# Side-chain changes in an antibody Fv modelled against ECM15

The Fv covered a largely helical, highly charged surface of the UPF0045 protein ECM15 from *Eremothecium gossypii*, together with an adjoining loop and the amino terminus. All structures and binding effects described here were computed, not observed.

Target sequence: MSKLHTLVDICMVPLGTSSPSVSDYVTKIEKRIRESHLKSTMHSFGTTIEGPWDEVMSLIGQLHEYSHELGYVRIHTEMRLGTRTDKQQTAQDKVDVVEKKLSDY

Starting Fv: VH: EVQLVQSGAEVKKPGSSVKVSCKASGGTFSKYAFSWVRQAPGQGLEWMGAIIVEFDNTNYAQKFQGRVTITADESTSTAYMELSSLRSEDTAVYYCARHKKFTFYFDYWGQGTLVTVSS VL: NFMLTQPHSVSESPGKTVTISCTRSSGSIGSVFVQWYQQRPGSAPTTVIYEGDERMSGVPDRFSGSIDSSSNSASLTISGLKTEDEADYYCQSREDTNQEVIFGGGTKLTVL

HC and LC mark the binder's heavy- and light-chain residues; unprefixed residues belong to the target. Numbering is sequential along each chain. Each mutant was compared with its parent, the best design up to that point.

## Mutant 1

HC F55→N / HC T103→Y / LC F33→R replaced side chains lying against M1, D54, E55 and S58; against R32; and against K31 and E35, respectively. The mutant was predicted to grip the target far less firmly than the parent. No reliable pose emerged, so contacts could not apportion the loss.

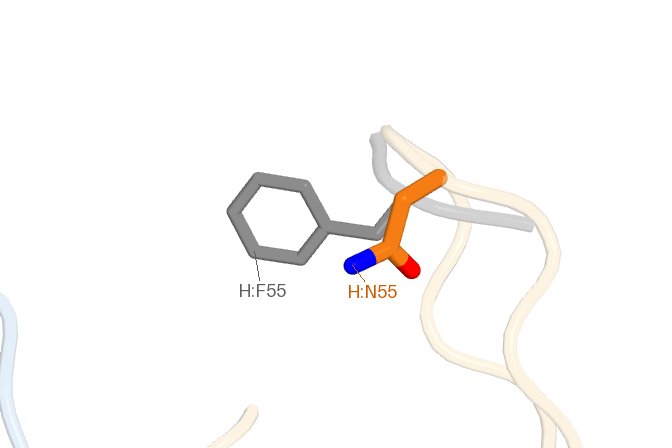
HC F55→N, with the old side chain gray and the new orange; target residues, wherever drawn in close-ups, are blue. Only one of the repeated predictions is pictured each time, with dashes for its possible hydrogen bonds; the text follows the consensus of the predictions, so the two can differ.

## Mutant 2

HC F55→H altered only the ring resting on M1, D54, E55 and S58. Predicted binding became far worse. The complex could not be modelled with confidence, but the result suggested that this site needed phenylalanine's larger, less polar ring.

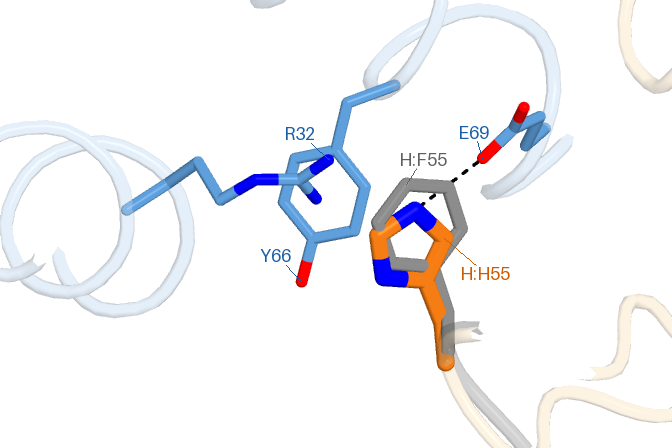
HC F55→H, shown with target R32, Y66 and E69.

## Mutant 3

In LC S31→Y / LC V32→Y / LC E51→Y, the serine had grazed K31 and R34, the valine had touched E35, and the glutamate had formed a salt bridge with R32 and a hydrogen bond with Y66. The computed effect on binding was unfavorable. The first two tyrosines lay against R34, while LC Y51 contacted Y66 and hydrogen-bonded to R32. Loss of the charge pair may have outweighed the added packing.

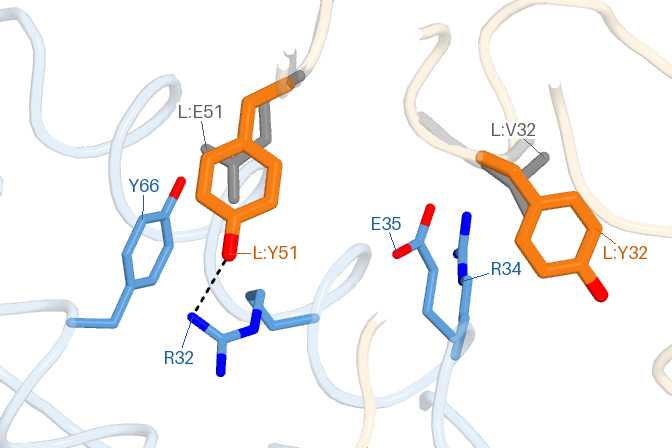
LC E51→Y / LC V32→Y, with target R32, R34, E35 and Y66.

## Mutant 4

HC E54→V / LC S31→W replaced a glutamate touching M1 and the serine skimming K31 and R34. The resulting Fv was expected to hold the target much less firmly. It adopted no dependable pose; crowding by tryptophan was one possible cause.

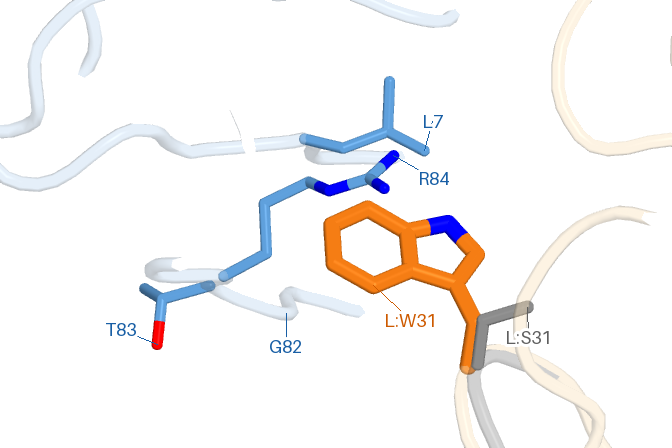
LC S31→W, with target L7, G82, T83 and R84.

## Mutant 5

Of the residues altered in HC D56→G / LC G52→D / LC Q99→K, only the glutamine had made steady contact, touching H37 and hydrogen-bonding to its backbone. Modelled binding improved, and this mutant became the parent.

LC D52 formed a salt bridge with K31, and LC K99 donated hydrogen bonds to the backbone of R34 and S36. HC G56 still made no lasting contact. Better electrostatic matching plausibly explained the gain, although no change was tested alone.

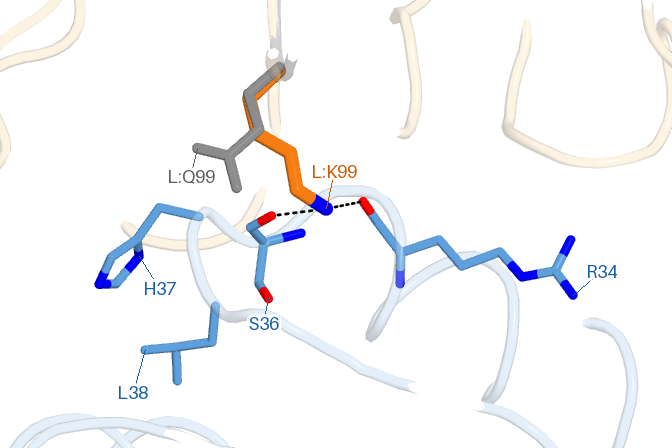
LC Q99→K, with target R34, S36, H37 and L38.

## Mutant 6

HC E54→H / HC N57→H / LC F33→K replaced a glutamate now lacking steady contact, an asparagine hydrogen-bonded to H37 and E55, and the ring against K31 and E35. The predicted effect was strongly unfavorable. No trustworthy pose was obtained, though the lysine might have been repelled by K28, K31 and R32.

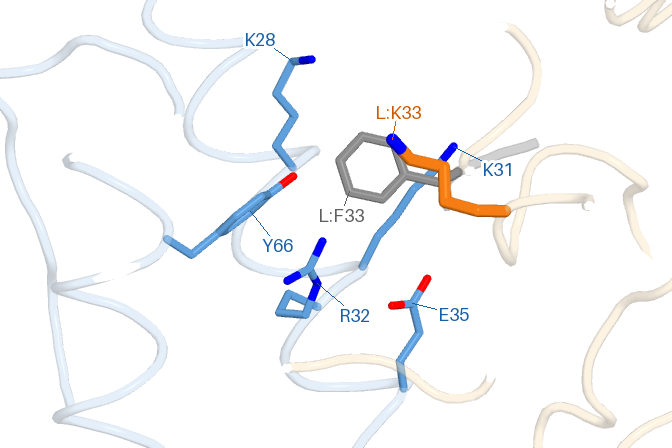
LC F33→K, with target K28, K31, R32, E35 and Y66.

## Mutant 7

In HC K100→N / LC G30→E / LC F33→N, the lysine had lacked a stable partner, the glycine backbone had hydrogen-bonded to K31, and the phenylalanine had covered K31 and E35. The mutant was predicted to grip about as firmly as the parent, which was retained.

HC N100 remained unengaged, LC E30 kept the backbone bond, and LC N33 hydrogen-bonded to E35. In this combination, a neutral polar residue could apparently stand in for the ring.

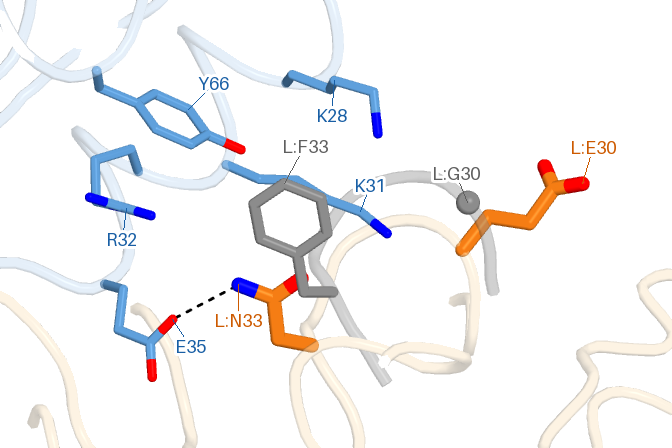
LC F33→N / LC G30→E, with target K28, K31, R32, E35 and Y66.

## Mutant 8

HC N57→R replaced the CDR-H2 asparagine hydrogen-bonded to H37 and E55. Here predicted binding strengthened, and the change was carried forward. The arginine lay against H37 and formed a salt bridge with E55. Its length and charge probably suited it to covering the histidine while pairing with the carboxylate.

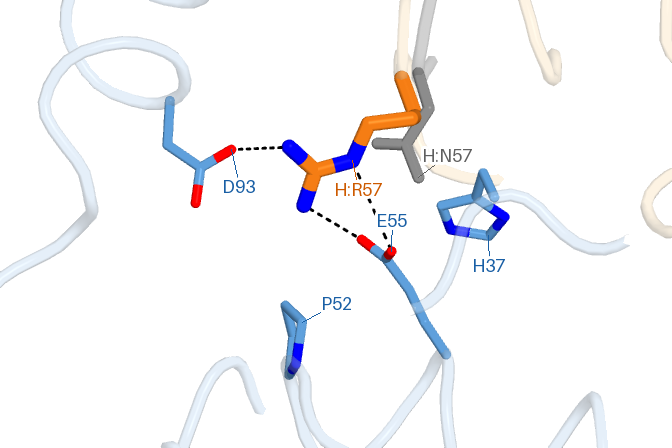
HC N57→R, with target H37, P52, E55 and D93.

## Mutant 9

HC K101→Q / HC T103→S altered a CDR-H3 lysine hydrogen-bonded to S58 and the threonine resting on R32. The computed effect was about neutral, and neither change was kept. Glutamine hydrogen-bonded to Q62 and serine to R32, apparently trading contacts of similar worth.

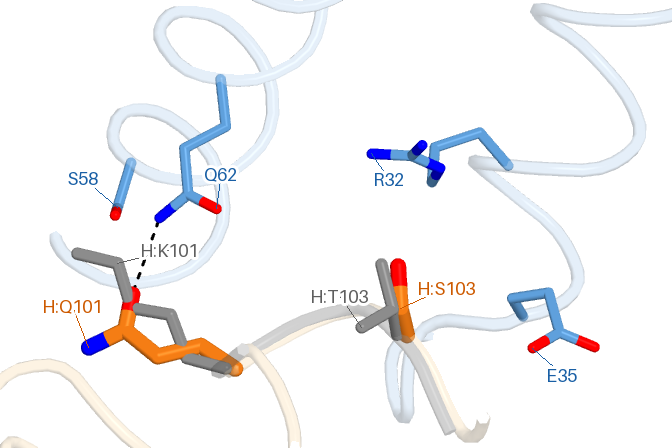
HC K101→Q / HC T103→S, with target R32, E35, S58 and Q62.

## Mutant 10

HC K101→Q / LC S31→D replaced the same lysine at S58 and a serine whose backbone bonded to R34. The modelled grip was about as firm as before, so the parent stood. Glutamine again reached Q62, and aspartate added a salt bridge with R34. Lost packing of HC F55 on H37 and LC R94 on E35 may have offset it.

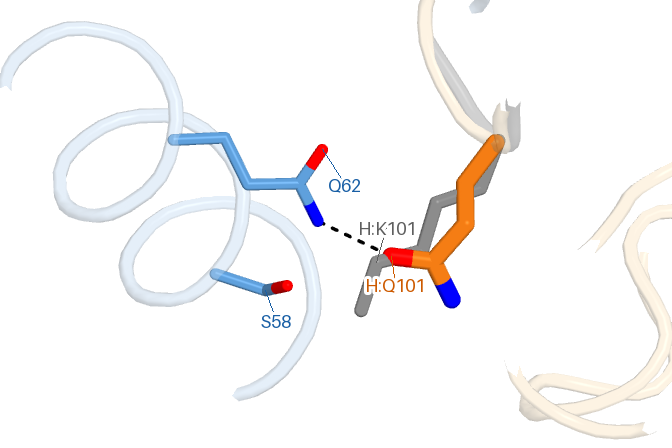
HC K101→Q, with target S58 and Q62.

## Mutant 11

In HC I52→E / HC R57→M / HC F102→H, the isoleucine had touched H37, the arginine had engaged H37 and E55, and the phenylalanine had nestled among S36, H37, S58, L59 and Q62. Predicted binding deteriorated sharply.

HC E52 brought a negative charge near E55, while HC M57 touched E55 without a salt bridge. HC H102 hydrogen-bonded to S58 but lost H37. Repulsion, the missing charge pair and a more polar ring could each have contributed.

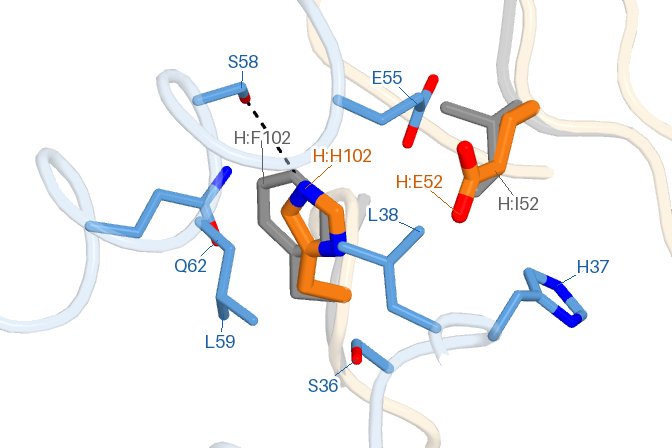
HC F102→H / HC I52→E, with target S36, H37, E55, S58, L59 and Q62.

## Mutant 12

HC E54→Q neutralized a residue that only brushed M1. The predicted effect on binding was essentially neutral, and the parent was kept. Glutamine made only glancing contact with M1 and S58, suggesting that this peripheral charge mattered little.

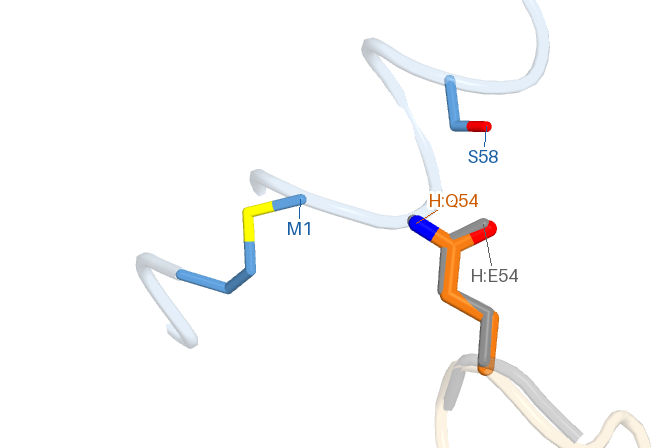
HC E54→Q, with target M1 and S58.

## Mutant 13

HC E54→Q / LC S31→D replaced the glutamate near M1 and the serine backbone-bonded to R34. This Fv was expected to grip slightly less firmly. Glutamine grazed S58, and aspartate again paired with R34. Hydrogen bonds from LC R94 and LC K99 to the backbone of S36 and L38, respectively, disappeared, perhaps explaining the small cost.

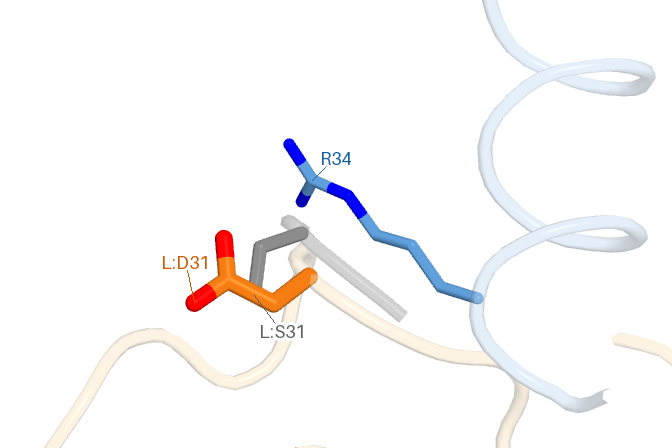
LC S31→D, with target R34.

## Mutant 14

LC S31→D / LC R94→F altered the same serine at R34 and an arginine that touched E35 and hydrogen-bonded to the backbone of E35 and S36. Computed binding became slightly better, and both changes were adopted.

LC D31 formed its salt bridge with R34, and LC F94 lay against R34 and E35. Because the aspartate had brought no net gain in earlier pairings, replacing a nearby positive charge with a ring may have helped, alone or jointly with it.

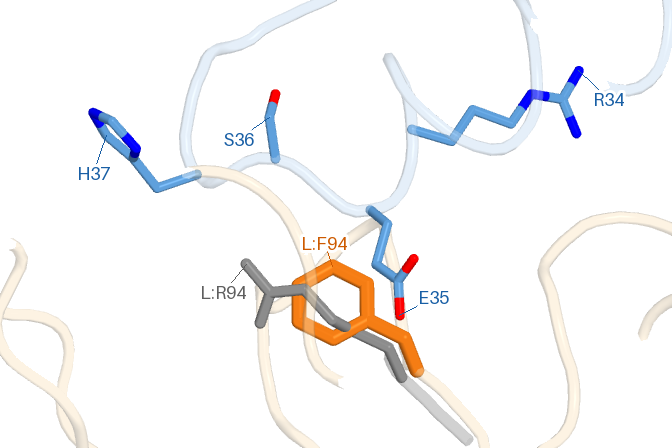
LC R94→F, with target R34, E35, S36 and H37.

## Mutant 15

HC I52→R replaced an isoleucine in marginal contact with H37. The predicted effect was unfavorable. Arginine pressed against H37 and hydrogen-bonded to it, but HC F55 lost D54 and HC K101 lost its backbone bond to Q62. The longer side chain may have shifted its neighbors.

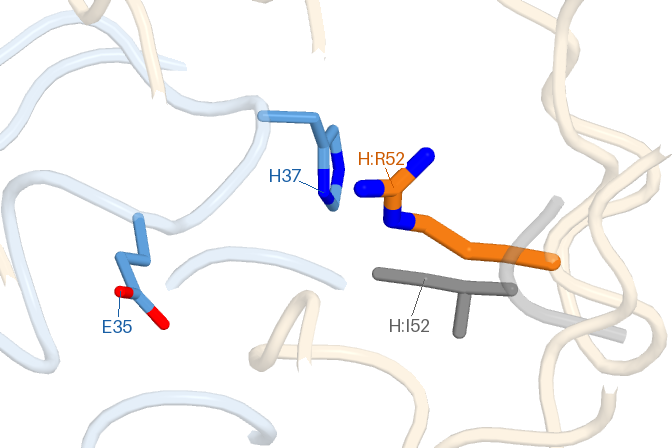
HC I52→R, with target E35 and H37.

## Final design

Mutant 14 ranked highest, with predicted binding far better than that of the starting Fv and a confidently modelled interface. It carried HC D56→G / HC N57→R / LC S31→D / LC G52→D / LC R94→F / LC Q99→K.

Final Fv: VH: EVQLVQSGAEVKKPGSSVKVSCKASGGTFSKYAFSWVRQAPGQGLEWMGAIIVEFGRTNYAQKFQGRVTITADESTSTAYMELSSLRSEDTAVYYCARHKKFTFYFDYWGQGTLVTVSS VL: NFMLTQPHSVSESPGKTVTISCTRSSGSIGDVFVQWYQQRPGSAPTTVIYEDDERMSGVPDRFSGSIDSSSNSASLTISGLKTEDEADYYCQSFEDTNKEVIFGGGTKLTVL

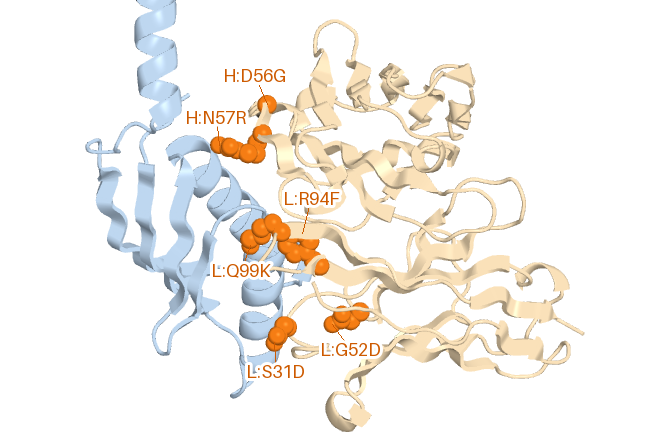
The final complex, with the target pale blue, the binder pale orange and side chains differing from the start as orange spheres.

## What the predictions favored

On the heavy chain, the predictions favored phenylalanine at HC 55, against M1, D54, E55 and S58, and arginine at HC 57, opposite E55. HC F102 packed among S36, H37, S58 and L59, although its contribution was never isolated.

On the light chain, the favored design set acidic residues at LC 31, 51 and 52 against R34, R32 and K31, respectively. It also placed a ring at LC 94 over R34 and E35, and a lysine at LC 99 against the backbone of R34, S36 and L38. Glutamine was tolerated at HC 54 and HC 101.

The predictions argued directly against histidine at HC 55 and arginine at HC 52. Less certainly, because the evidence came from combined changes, they disfavored positive charge at LC 33, bulky aromatics at LC 31, negative charge at HC 52 and loss of the acid at LC 51.